DUF4183 domain-containing protein (Peribacillus): substitutions in an antibody Fv

The target was the DUF4183 domain-containing protein from Peribacillus; the sequence used may be one domain of it.

Target sequence: MPKRVVAYEFYAVANGCQRVFVEEDGITDIEKQVIPDPAKVSYMNLFINGVLQPHDNYTVEAGKLTLNTVDAPITGTPIILQTIII

Starting antibody Fv, with heavy chain (H:) and light chain (L:) each numbered sequentially from its own first residue: VH: EVQLVESGGGLVQPGGSLRLSCAASEFNIDEYLMSWVRQAPGKGLEWVSVISFDGSIKYADSVKGRFTISRDSSKNTLYLQMNSLRAEDTAVYYCARIRLNGGFGYWGQGTLVTVSS VL: DIQMTQPPSPLFASVGDRVTITCRASQSISNFLAWYQQKPGKAPKLLIYKASNLRSGVPSRFSGSGSETEFTLTISSLQPDDFATYYCQQALSAEATFGQGTKVEIK

The two are predicted to dock like this:
């Protein structure tokens, strides 16, 4: 039987200067943006400009996403953290 | 209530230096983007510099290499070190708090810097 | 660099008028546009963020609209307290840029 999958997304637009994002930074016009405790999800995918990031490139805590990249993403870049519960 | 209080402005000769301070209360400056914005007499607003809560920094081209933004988390205070001052740096300097994409929600009263012989 | 352009200043109006101030961005900024009111000798005051969200405590006669490159601040019925200079600001980039300001003066 196929397993039930639940996916959540945190979506922000980069300002060219910031590598740390909190839930308030998410686009709130659409729906509530949540950065879950990683211990409570099956796994996470981070996309920067549509490109899936290796796990070494970021750190997640409850309510906080930190990018470990050398530079902040350029202005206008979509940042999407997808979290999946199986 | 959130407050921002600038200090350190004054009269200085061209080529001189000043250090501006912005004391923040009722919030932690490490949790927001903090910015300096200036306004020359009779002119519009000009963004000067920003520091994000991860320590990343940007400067306006007109001040790069001369101005340095910094903060002291233990004093909850933002700084602007201004070196090699020029007449065109004459302005009221405001410190302001921002959140990603949200504009400048809180401003200090401003401190006047006059660069004149 | 994102350039913000406002119409020529001043804009003359009478109490009770509907006042419209426009702002144009040199490239798309989505809805990340803020409006400020400033009176002489005072710091700017944030009125509207993300193009259309009225800040708490700002009178409901103020409204904002627009997206991408063209934005409008509207004062539905101008009050004496509304004679001031109004600035738009793109909030997409951390390297903020402001329009040159539009001064609303008594006719």
């Amino acid at each position: 039987m196929p397993k039930r999958v639940v996916a959540y997304e945190f979506y922000a637009v980069a300002n060219g200067c910031q590598r740390v994002f909190v839930e308030e930074d998410g686009i709130t016009d659409i729906e509530k943006q949540v950065i879950p405790d990683p211990a409570k999800v099956s796994y996470m995918n981070l996309f920067i400009n549509g490109v899936l990031q290796p796990h070494d490139n970021y750190t997640v805590e409850a309510g906080k996403l930190t990018l470990n990249t050398v530079d902040a993403p350029i202005t206008g870049t979509p940042i999407i953290l997808q979290t999946i519960i199986i | 209530e959130v407050q921002l209080v600038e200090s350190g402005g004054g009269l200085v000769q061209p080529g001189g230096s000043l250090r501006l301070s912005c004391a923040a209360s009722e919030f932690n400056i490490d949790e927001y983007l903090m910015s300096w914005v200036r306004q020359a007499p009779g002119k519009g607003l000009e963004w000067v510099s920003v520091i994000s809560f991860d320590g990343s920094i940007k400067y306006a081209d007109s001040v790069k290499g001369r101005f340095t933004i910094s903060r002291d988390s233990s004093k909850n205070t933002l700084y602007l070190q201004m070196n090699s001052l020029r007449a065109e740096d004459t302005a009221v300097y405001y410190c302001a708090r921002i959140r990603l994409n949200g504009g400048f929600g809180y401003w200090g009263q401003g401190t006047l810097v006059t660069v004149s012989s | 660099d994102i350039q913000m352009t406002q119409p020529p200043s001043p804009l003359f109006a009478s109490v009770g008028d509907r006042v419209t101030i426009t702002c144009r961005a040199s490239q798309s900024i989505s809805n990340f546009l803020a409006w400020y009111q400033q009176k002489p000798g005072k710091a700017p005051k944030l009125l509207i963020y993300k193009a259309s969200n009225l800040r708490s405590g700002v009178p409901s006669r103020f409204s904002g609209s627009g997206s991408e490159t063209e934005f409008t601040l509207t004062i539905s019925s101008l009050q004496p307290d509304d004679f001031a200079t109004y600035y738009c600001q793109q909030a997409l980039s951390a390297e903020a840029t402001f329009g040159q300001g539009t001064k609303v003066e008594i006719k």

All structures and effects described here were computed, the effects from scores of the modelled interface, and none was measured by experiment.

The first variant carried H:Ile57→Leu, in CDR-H2. In the parent sequence, H:Ile57 made only a marginal contact with target Cys17. The substitution gave a poorer predicted binder, so the parent sequence was kept. The model did not place the new Leu reliably. Ile and Leu are equally greasy and similar in size, so the difference probably lay in side-chain shape, though such a slight contact explains little.

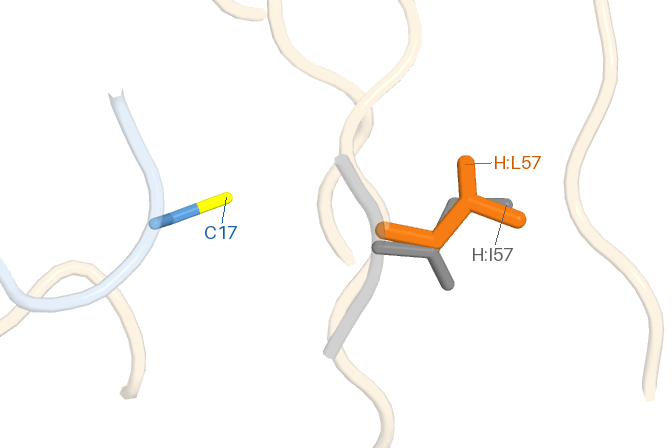
H:Ile57→Leu near target Cys17, with the old side chain in gray, the new one in orange and the target residue in blue. Each close-up shows one of several predicted models, with close polar atoms joined by dashes; only those that persist from model to model count as bonds in the text.

Next came L:Lys50→Thr, in CDR-L2. The Lys lay at the edge of the interface, lightly touching target Gly26, Thr28 and Asp29. Predicted binding was weaker with Thr, and the parent sequence stayed unchanged. No dependable position was modelled for the Thr. A likely reason is the loss of a positive charge close to the acidic Asp29.

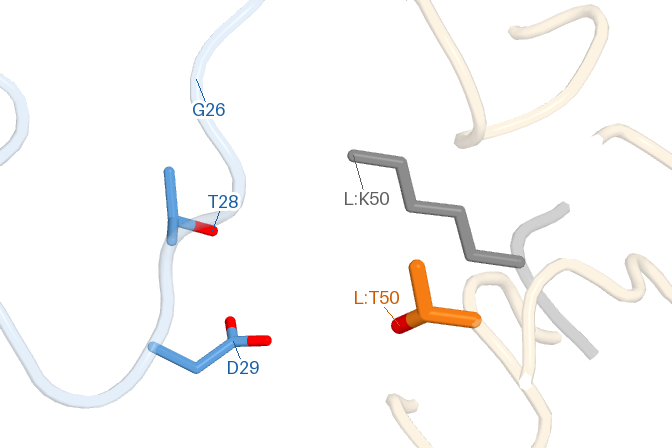
L:Lys50→Thr beside target Gly26, Thr28 and Asp29.

L:Leu92→Ser was tried in CDR-L3, where the Leu packed against target Thr75. Predicted binding was strongly reduced, and Leu was retained. The contacts of the new Ser could not be read from the model. Ser is smaller and more polar than Leu, so it probably offered too little nonpolar surface to cover this part of the target.

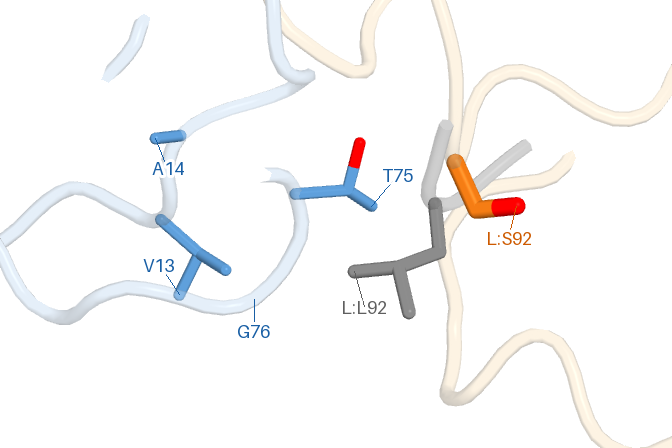
L:Leu92→Ser with target Val13, Ala14, Thr75 and Gly76.

In CDR-H1, H:Leu33→Gln replaced a Leu that only grazed target Asn15 and Gln18. Predicted binding was essentially unchanged, and the substitution was not carried forward. The new Gln packed against target Gln18, but contacts were lost elsewhere: H:Ser56 no longer packed on Cys17, H:Lys58 lost its hydrogen bond to the backbone of Gly16, and H:Arg99 no longer packed on Glu24. The gain and the losses may have roughly cancelled.

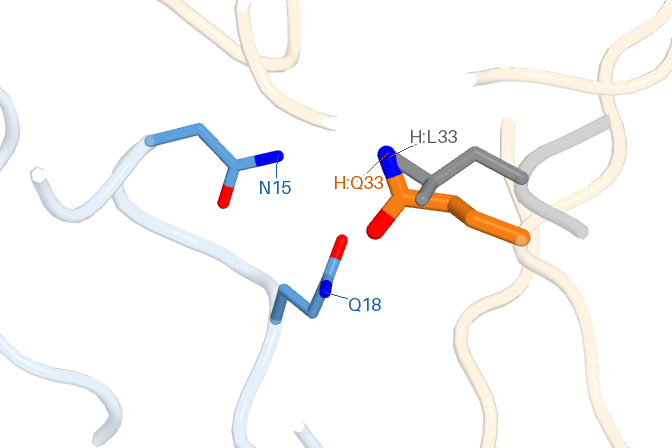
H:Leu33→Gln with target Asn15 and Gln18.

A double variant combined H:Ser56→Arg + H:Leu100→Ile. H:Ser56, in CDR-H2, hydrogen-bonded to the backbone of target Cys17 and to Arg19, and also packed on Cys17. H:Leu100, in CDR-H3, packed on target Asn15, Phe21 and Asp25. Together the substitutions made a poorer predicted binder, and neither was kept. Neither new side chain was placed reliably. Arg at position 56 would bring a second positive charge towards target Arg19, which may have hurt, but the two effects cannot be separated here.

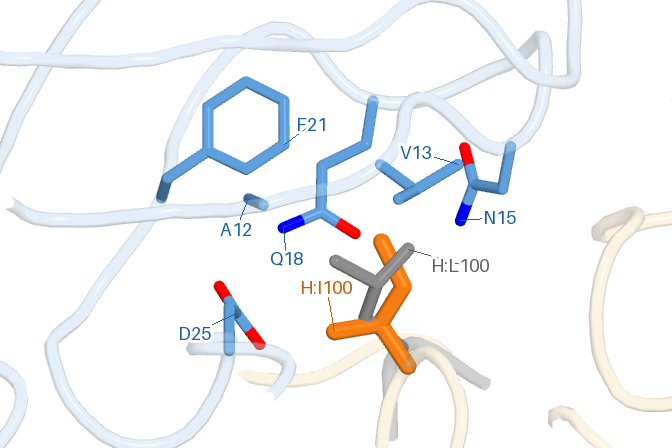
H:Leu100→Ile with target Ala12, Val13, Asn15, Gln18, Phe21 and Asp25.

L:Leu92→Pro returned to the Leu that packed on target Thr75. Again the variant was a much poorer predicted binder, and the parent sequence still carried Leu. The model gave no trustworthy contacts for Pro. Unlike Ser, Pro is nonpolar, so greasiness alone did not appear to be enough. Both replacements are smaller than Leu, which suggests that its size mattered.

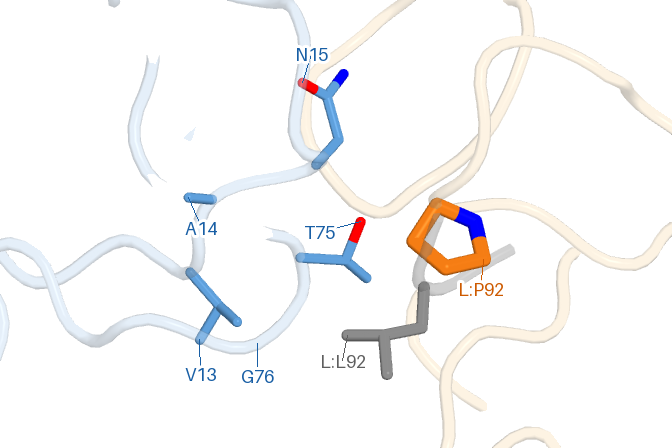
L:Leu92→Pro with target Val13, Ala14, Asn15, Thr75 and Gly76.

The next variant joined H:Arg99→Asn + L:Lys50→Asn. H:Arg99, in CDR-H3, formed salt bridges with target Glu24 and Asp25 and packed on Glu24, while L:Lys50 lightly touched Gly26, Thr28 and Asp29. Predicted binding was far weaker, and both original residues stayed. Neither Asn had a reliable modelled position. The pair removed two positive charges facing an acidic stretch of the target, a likely cause of the loss, though this variant could not show how much each contributed.

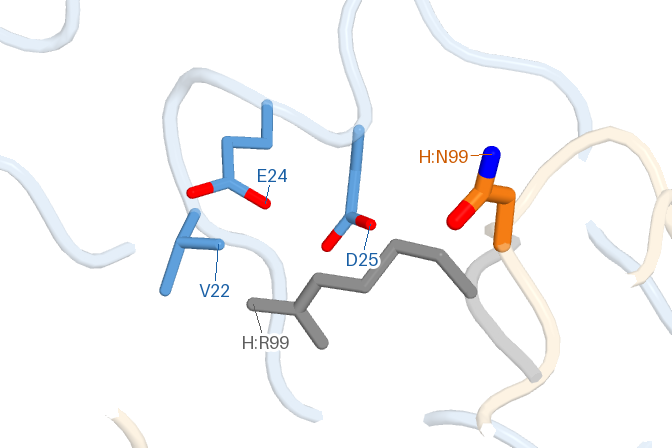
H:Arg99→Asn with target Val22, Glu24 and Asp25.

H:Arg99→Leu then tested the same CDR-H3 position alone, again replacing the Arg that paired with target Glu24 and Asp25. The result was a far poorer predicted binder, and Arg remained in the parent sequence. Contacts for the new Leu were uncertain. Leu has bulk but no charge, so it could not form salt bridges with the two acidic residues. This single substitution showed that changing H:Arg99 could by itself be costly in the predictions.

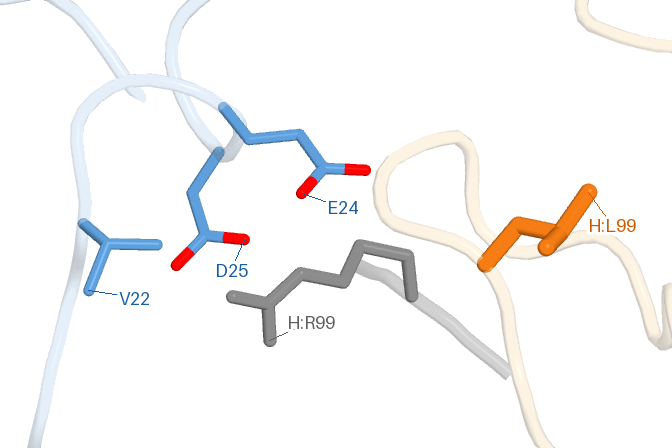
H:Arg99→Leu, laid onto the earlier design's pose, with target Val22, Glu24 and Asp25.

L:Phe32→Gln was made in CDR-L1, where the Phe packed on target Val13. Predicted binding fell sharply, and Phe was kept. The model did not settle on a position for Gln. Exchanging a large aromatic ring for a polar chain probably cost the nonpolar contact with Val13.

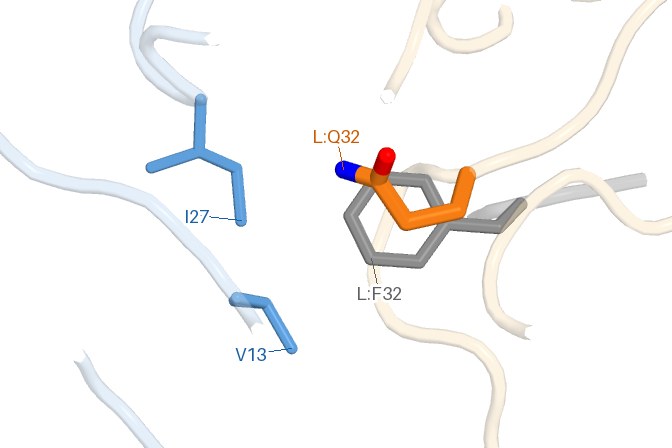
L:Phe32→Gln with target Val13 and Ile27.

H:Asn101→Thr changed a CDR-H3 residue that made only a marginal contact with target Val13. Despite that small footprint, predicted binding was much weaker, and the substitution was dropped. No firm contacts were modelled for Thr. The contacts seen in the parent sequence do not account for so large a loss.

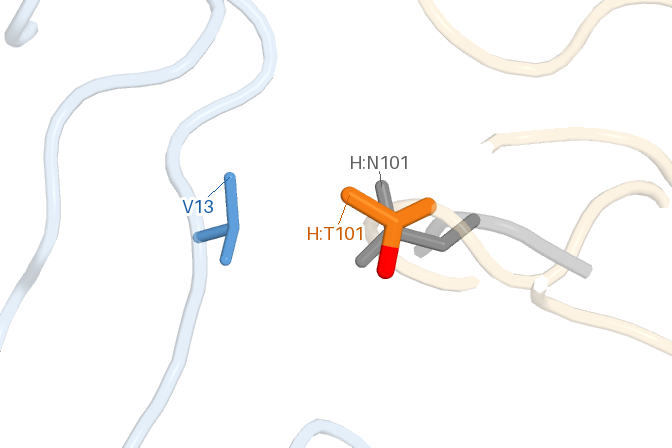
H:Asn101→Thr with target Val13.

H:Ser56→Gly came back to the CDR-H2 Ser that hydrogen-bonded to the backbone of target Cys17 and to Arg19, and packed on Cys17. Predicted binding was improved, and Gly56 was carried forward into a new parent sequence. The Gly itself barely met Cys17. Around it, H:Asp54 gained packing on Gln18 and a hydrogen bond to the backbone of Val20, but lost its salt bridge with Arg19. H:Phe53 stopped packing on Gln18, and H:Lys58 lost its hydrogen bond to the backbone of Gly16. With contacts both won and lost, the improvement is not clearly explained; the smaller residue may have let its neighbours settle differently.

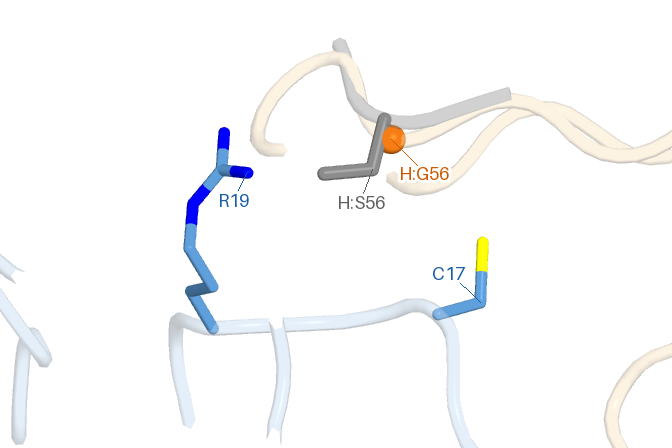
H:Ser56→Gly with target Cys17 and Arg19.

On this new parent sequence, L:Ser93→Arg replaced a small CDR-L3 residue that lightly touched target Asn15 and Thr75. The variant was a far poorer predicted binder, and Ser was retained. The Arg had no dependable modelled contacts. A long, charged side chain was probably hard to fit where a small one had sat close to the target.

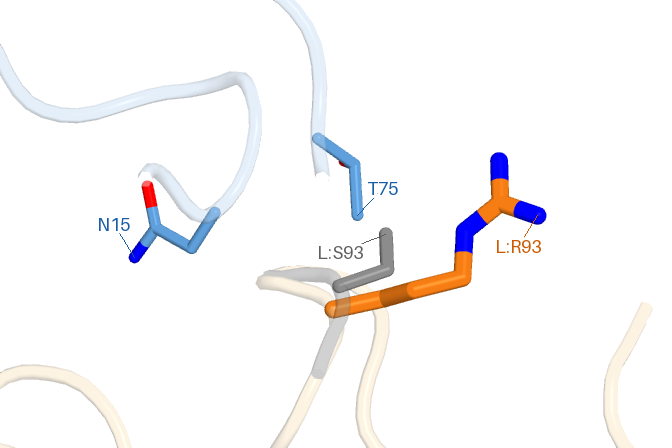
L:Ser93→Arg with target Asn15 and Thr75.

Another double variant carried H:Leu33→Asn + L:Ser30→Gln. H:Leu33, in CDR-H1, still only brushed target Asn15 and Gln18, and L:Ser30, in CDR-L1, had no steady contact with the target. Predicted binding was stronger, and both substitutions joined the parent sequence. H:Asn33 formed a hydrogen bond to Gln18, while L:Gln30 just reached Val13 and Gly76. H:Phe53 packed on Gln18 again, although L:Ala94 no longer packed on Cys17. The new hydrogen bond between polar side chains is a plausible reason, but the substitutions were never tested apart, so neither can take the credit.

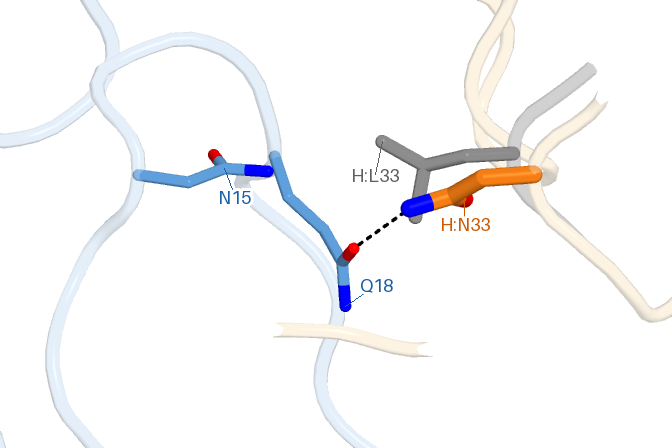
H:Leu33→Asn with target Asn15 and Gln18.

L:Asn53→Ser was made in CDR-L2, at a residue with no steady contact with the target. Predicted binding was about the same, and Asn stayed in place. Ser made no steady contact either, though H:Arg99 no longer packed on target Glu24 in this model. A residue standing clear of the target would be expected to matter little.

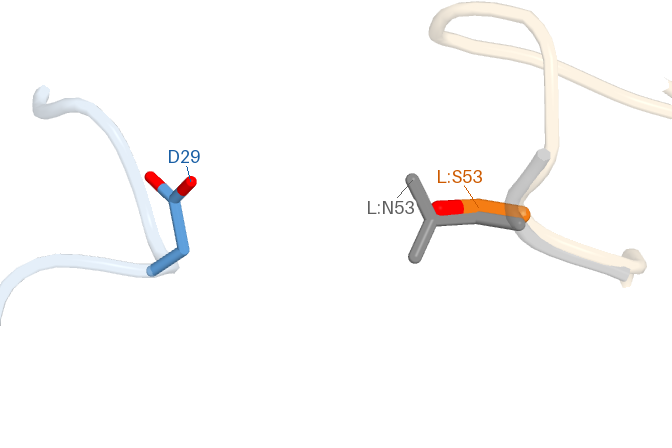
L:Asn53→Ser with target Asp29.

The same CDR-L2 residue, still without a steady target contact, was then changed by L:Asn53→Val. Once more there was little difference in predicted binding, and the parent sequence was left as it was. Val also failed to make a steady contact. That a polar and a nonpolar replacement gave similar results fits a position outside the main interface.

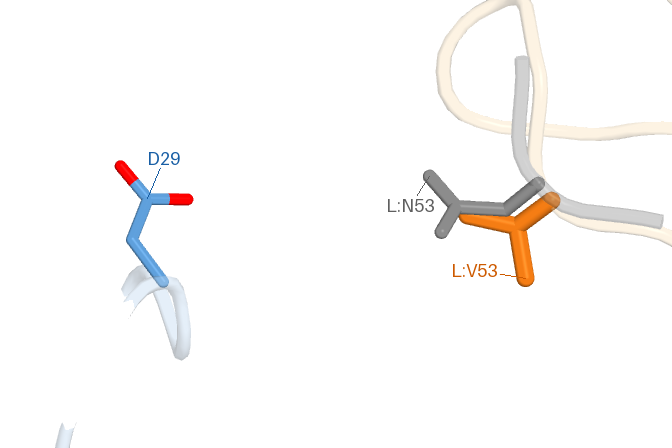
L:Asn53→Val with target Asp29.

H:Lys58→Tyr altered a CDR-H2 residue that packed on target Cys17. The variant was a much poorer predicted binder, and Lys was kept. Yet the new Tyr still packed on Cys17 and added a hydrogen bond to the backbone of Gly16, while L:Ala94 regained its packing on Cys17. The listed contacts therefore do not explain the loss, and they show that more contacts need not mean stronger predicted binding.

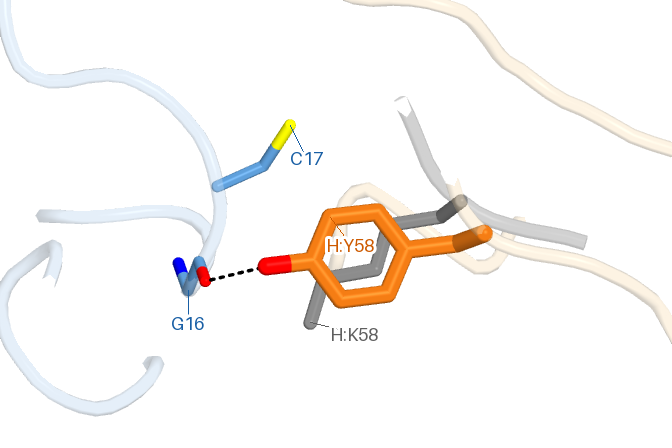
H:Lys58→Tyr with target Gly16 and Cys17.

H:Ile98→Ser lay in CDR-H3, at a residue with no steady contact with the target. The variant was a better predicted binder, and Ser98 was carried forward. Ser did not touch the target steadily either; the one contact gained was L:Ala94 packing on Cys17. Any benefit was probably indirect, and the contacts do not show how it arose.

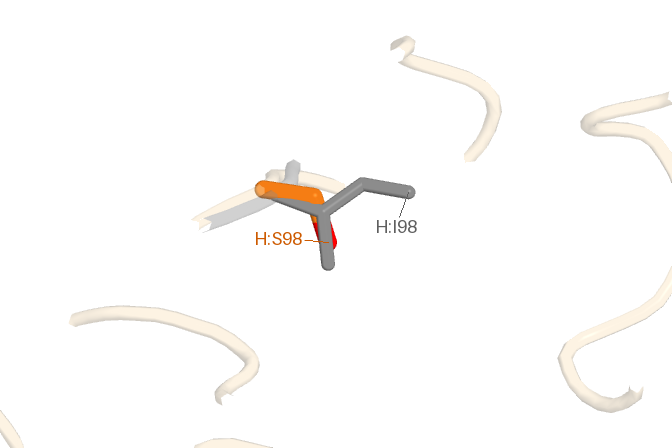
H:Ile98→Ser, with no target residue close enough to be drawn.

H:Asn101→Phe replaced a CDR-H3 residue that, in the updated parent sequence, hydrogen-bonded to the backbone of target Val13. Predicted binding was greatly reduced, and Asn was retained. Phe packed on Val13, but the hydrogen bond was gone, and so was the packing of H:Arg99 on Glu24 and of H:Leu100 on Gln18. The large aromatic ring probably could not make up for the lost polar contact and the disturbed neighbours.

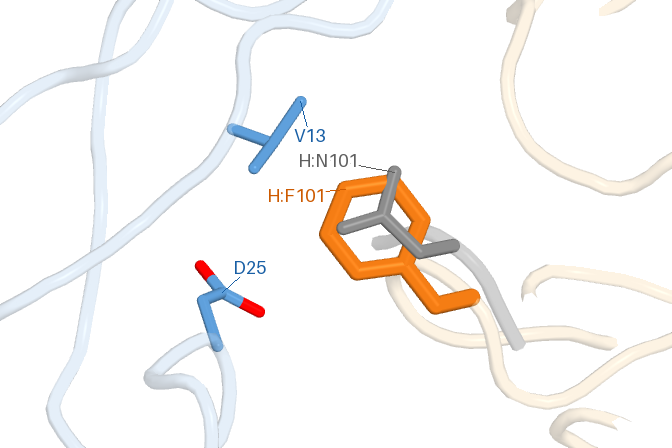
H:Asn101→Phe with target Val13 and Asp25.

The best design was therefore the last parent sequence, carrying H:Ser56→Gly, H:Leu33→Asn, L:Ser30→Gln and H:Ile98→Ser. It was a far better predicted binder than the starting antibody.

Final design, heavy and light chains: VH: EVQLVESGGGLVQPGGSLRLSCAASEFNIDEYNMSWVRQAPGKGLEWVSVISFDGGIKYADSVKGRFTISRDSSKNTLYLQMNSLRAEDTAVYYCARSRLNGGFGYWGQGTLVTVSS VL: DIQMTQPPSPLFASVGDRVTITCRASQSIQNFLAWYQQKPGKAPKLLIYKASNLRSGVPSRFSGSGSETEFTLTISSLQPDDFATYYCQQALSAEATFGQGTKVEIK

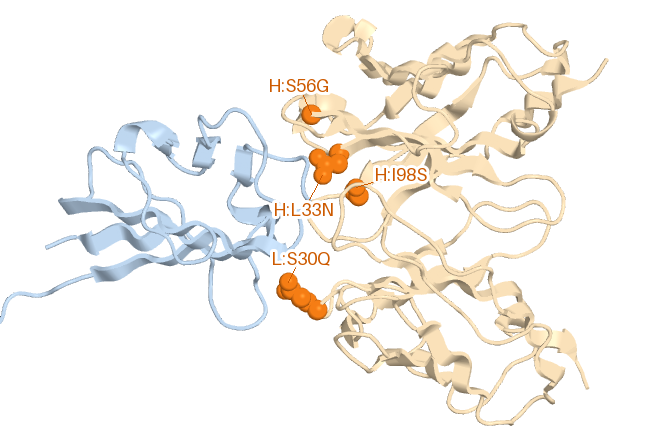
The whole final complex, with the target in pale blue, the binder in pale orange and the side chains that differ from the start as orange spheres.

For this target, the predictions favored a positive charge facing Glu24 and Asp25. H:Arg99 filled that role, and uncharged Leu was costly there; Asn was too, though only in a double variant. L:Lys50 may help in the same way near Asp29. Around Val13 and Thr75 they favored nonpolar bulk from the light chain: aromatic Phe at L:32, and Leu rather than Ser or Pro at L:92. H:Asn101 was best left alone, since both Thr and Phe were much worse. H:Lys58 and H:Ile57 were also best kept, for reasons the contacts left unclear.

Near Cys17 and Arg19, Gly suited H:56, whereas Arg appeared only in a poorer double variant. At L:93, small Ser was preferred to bulky, charged Arg. Polar Asn at H:33 could hydrogen-bond to Gln18, but its benefit was not separated from that of L:Gln30. H:Ser98 helped without touching the target, and L:53 tolerated change. H:Phe53, H:Asp54 and L:Ala94 also made contacts in the final model but were never varied, and H:Leu100 was never tested alone, so their importance remains open. Above all, the predictions advised against removing the charge at H:99, shrinking L:92 or putting a large charged residue at L:93.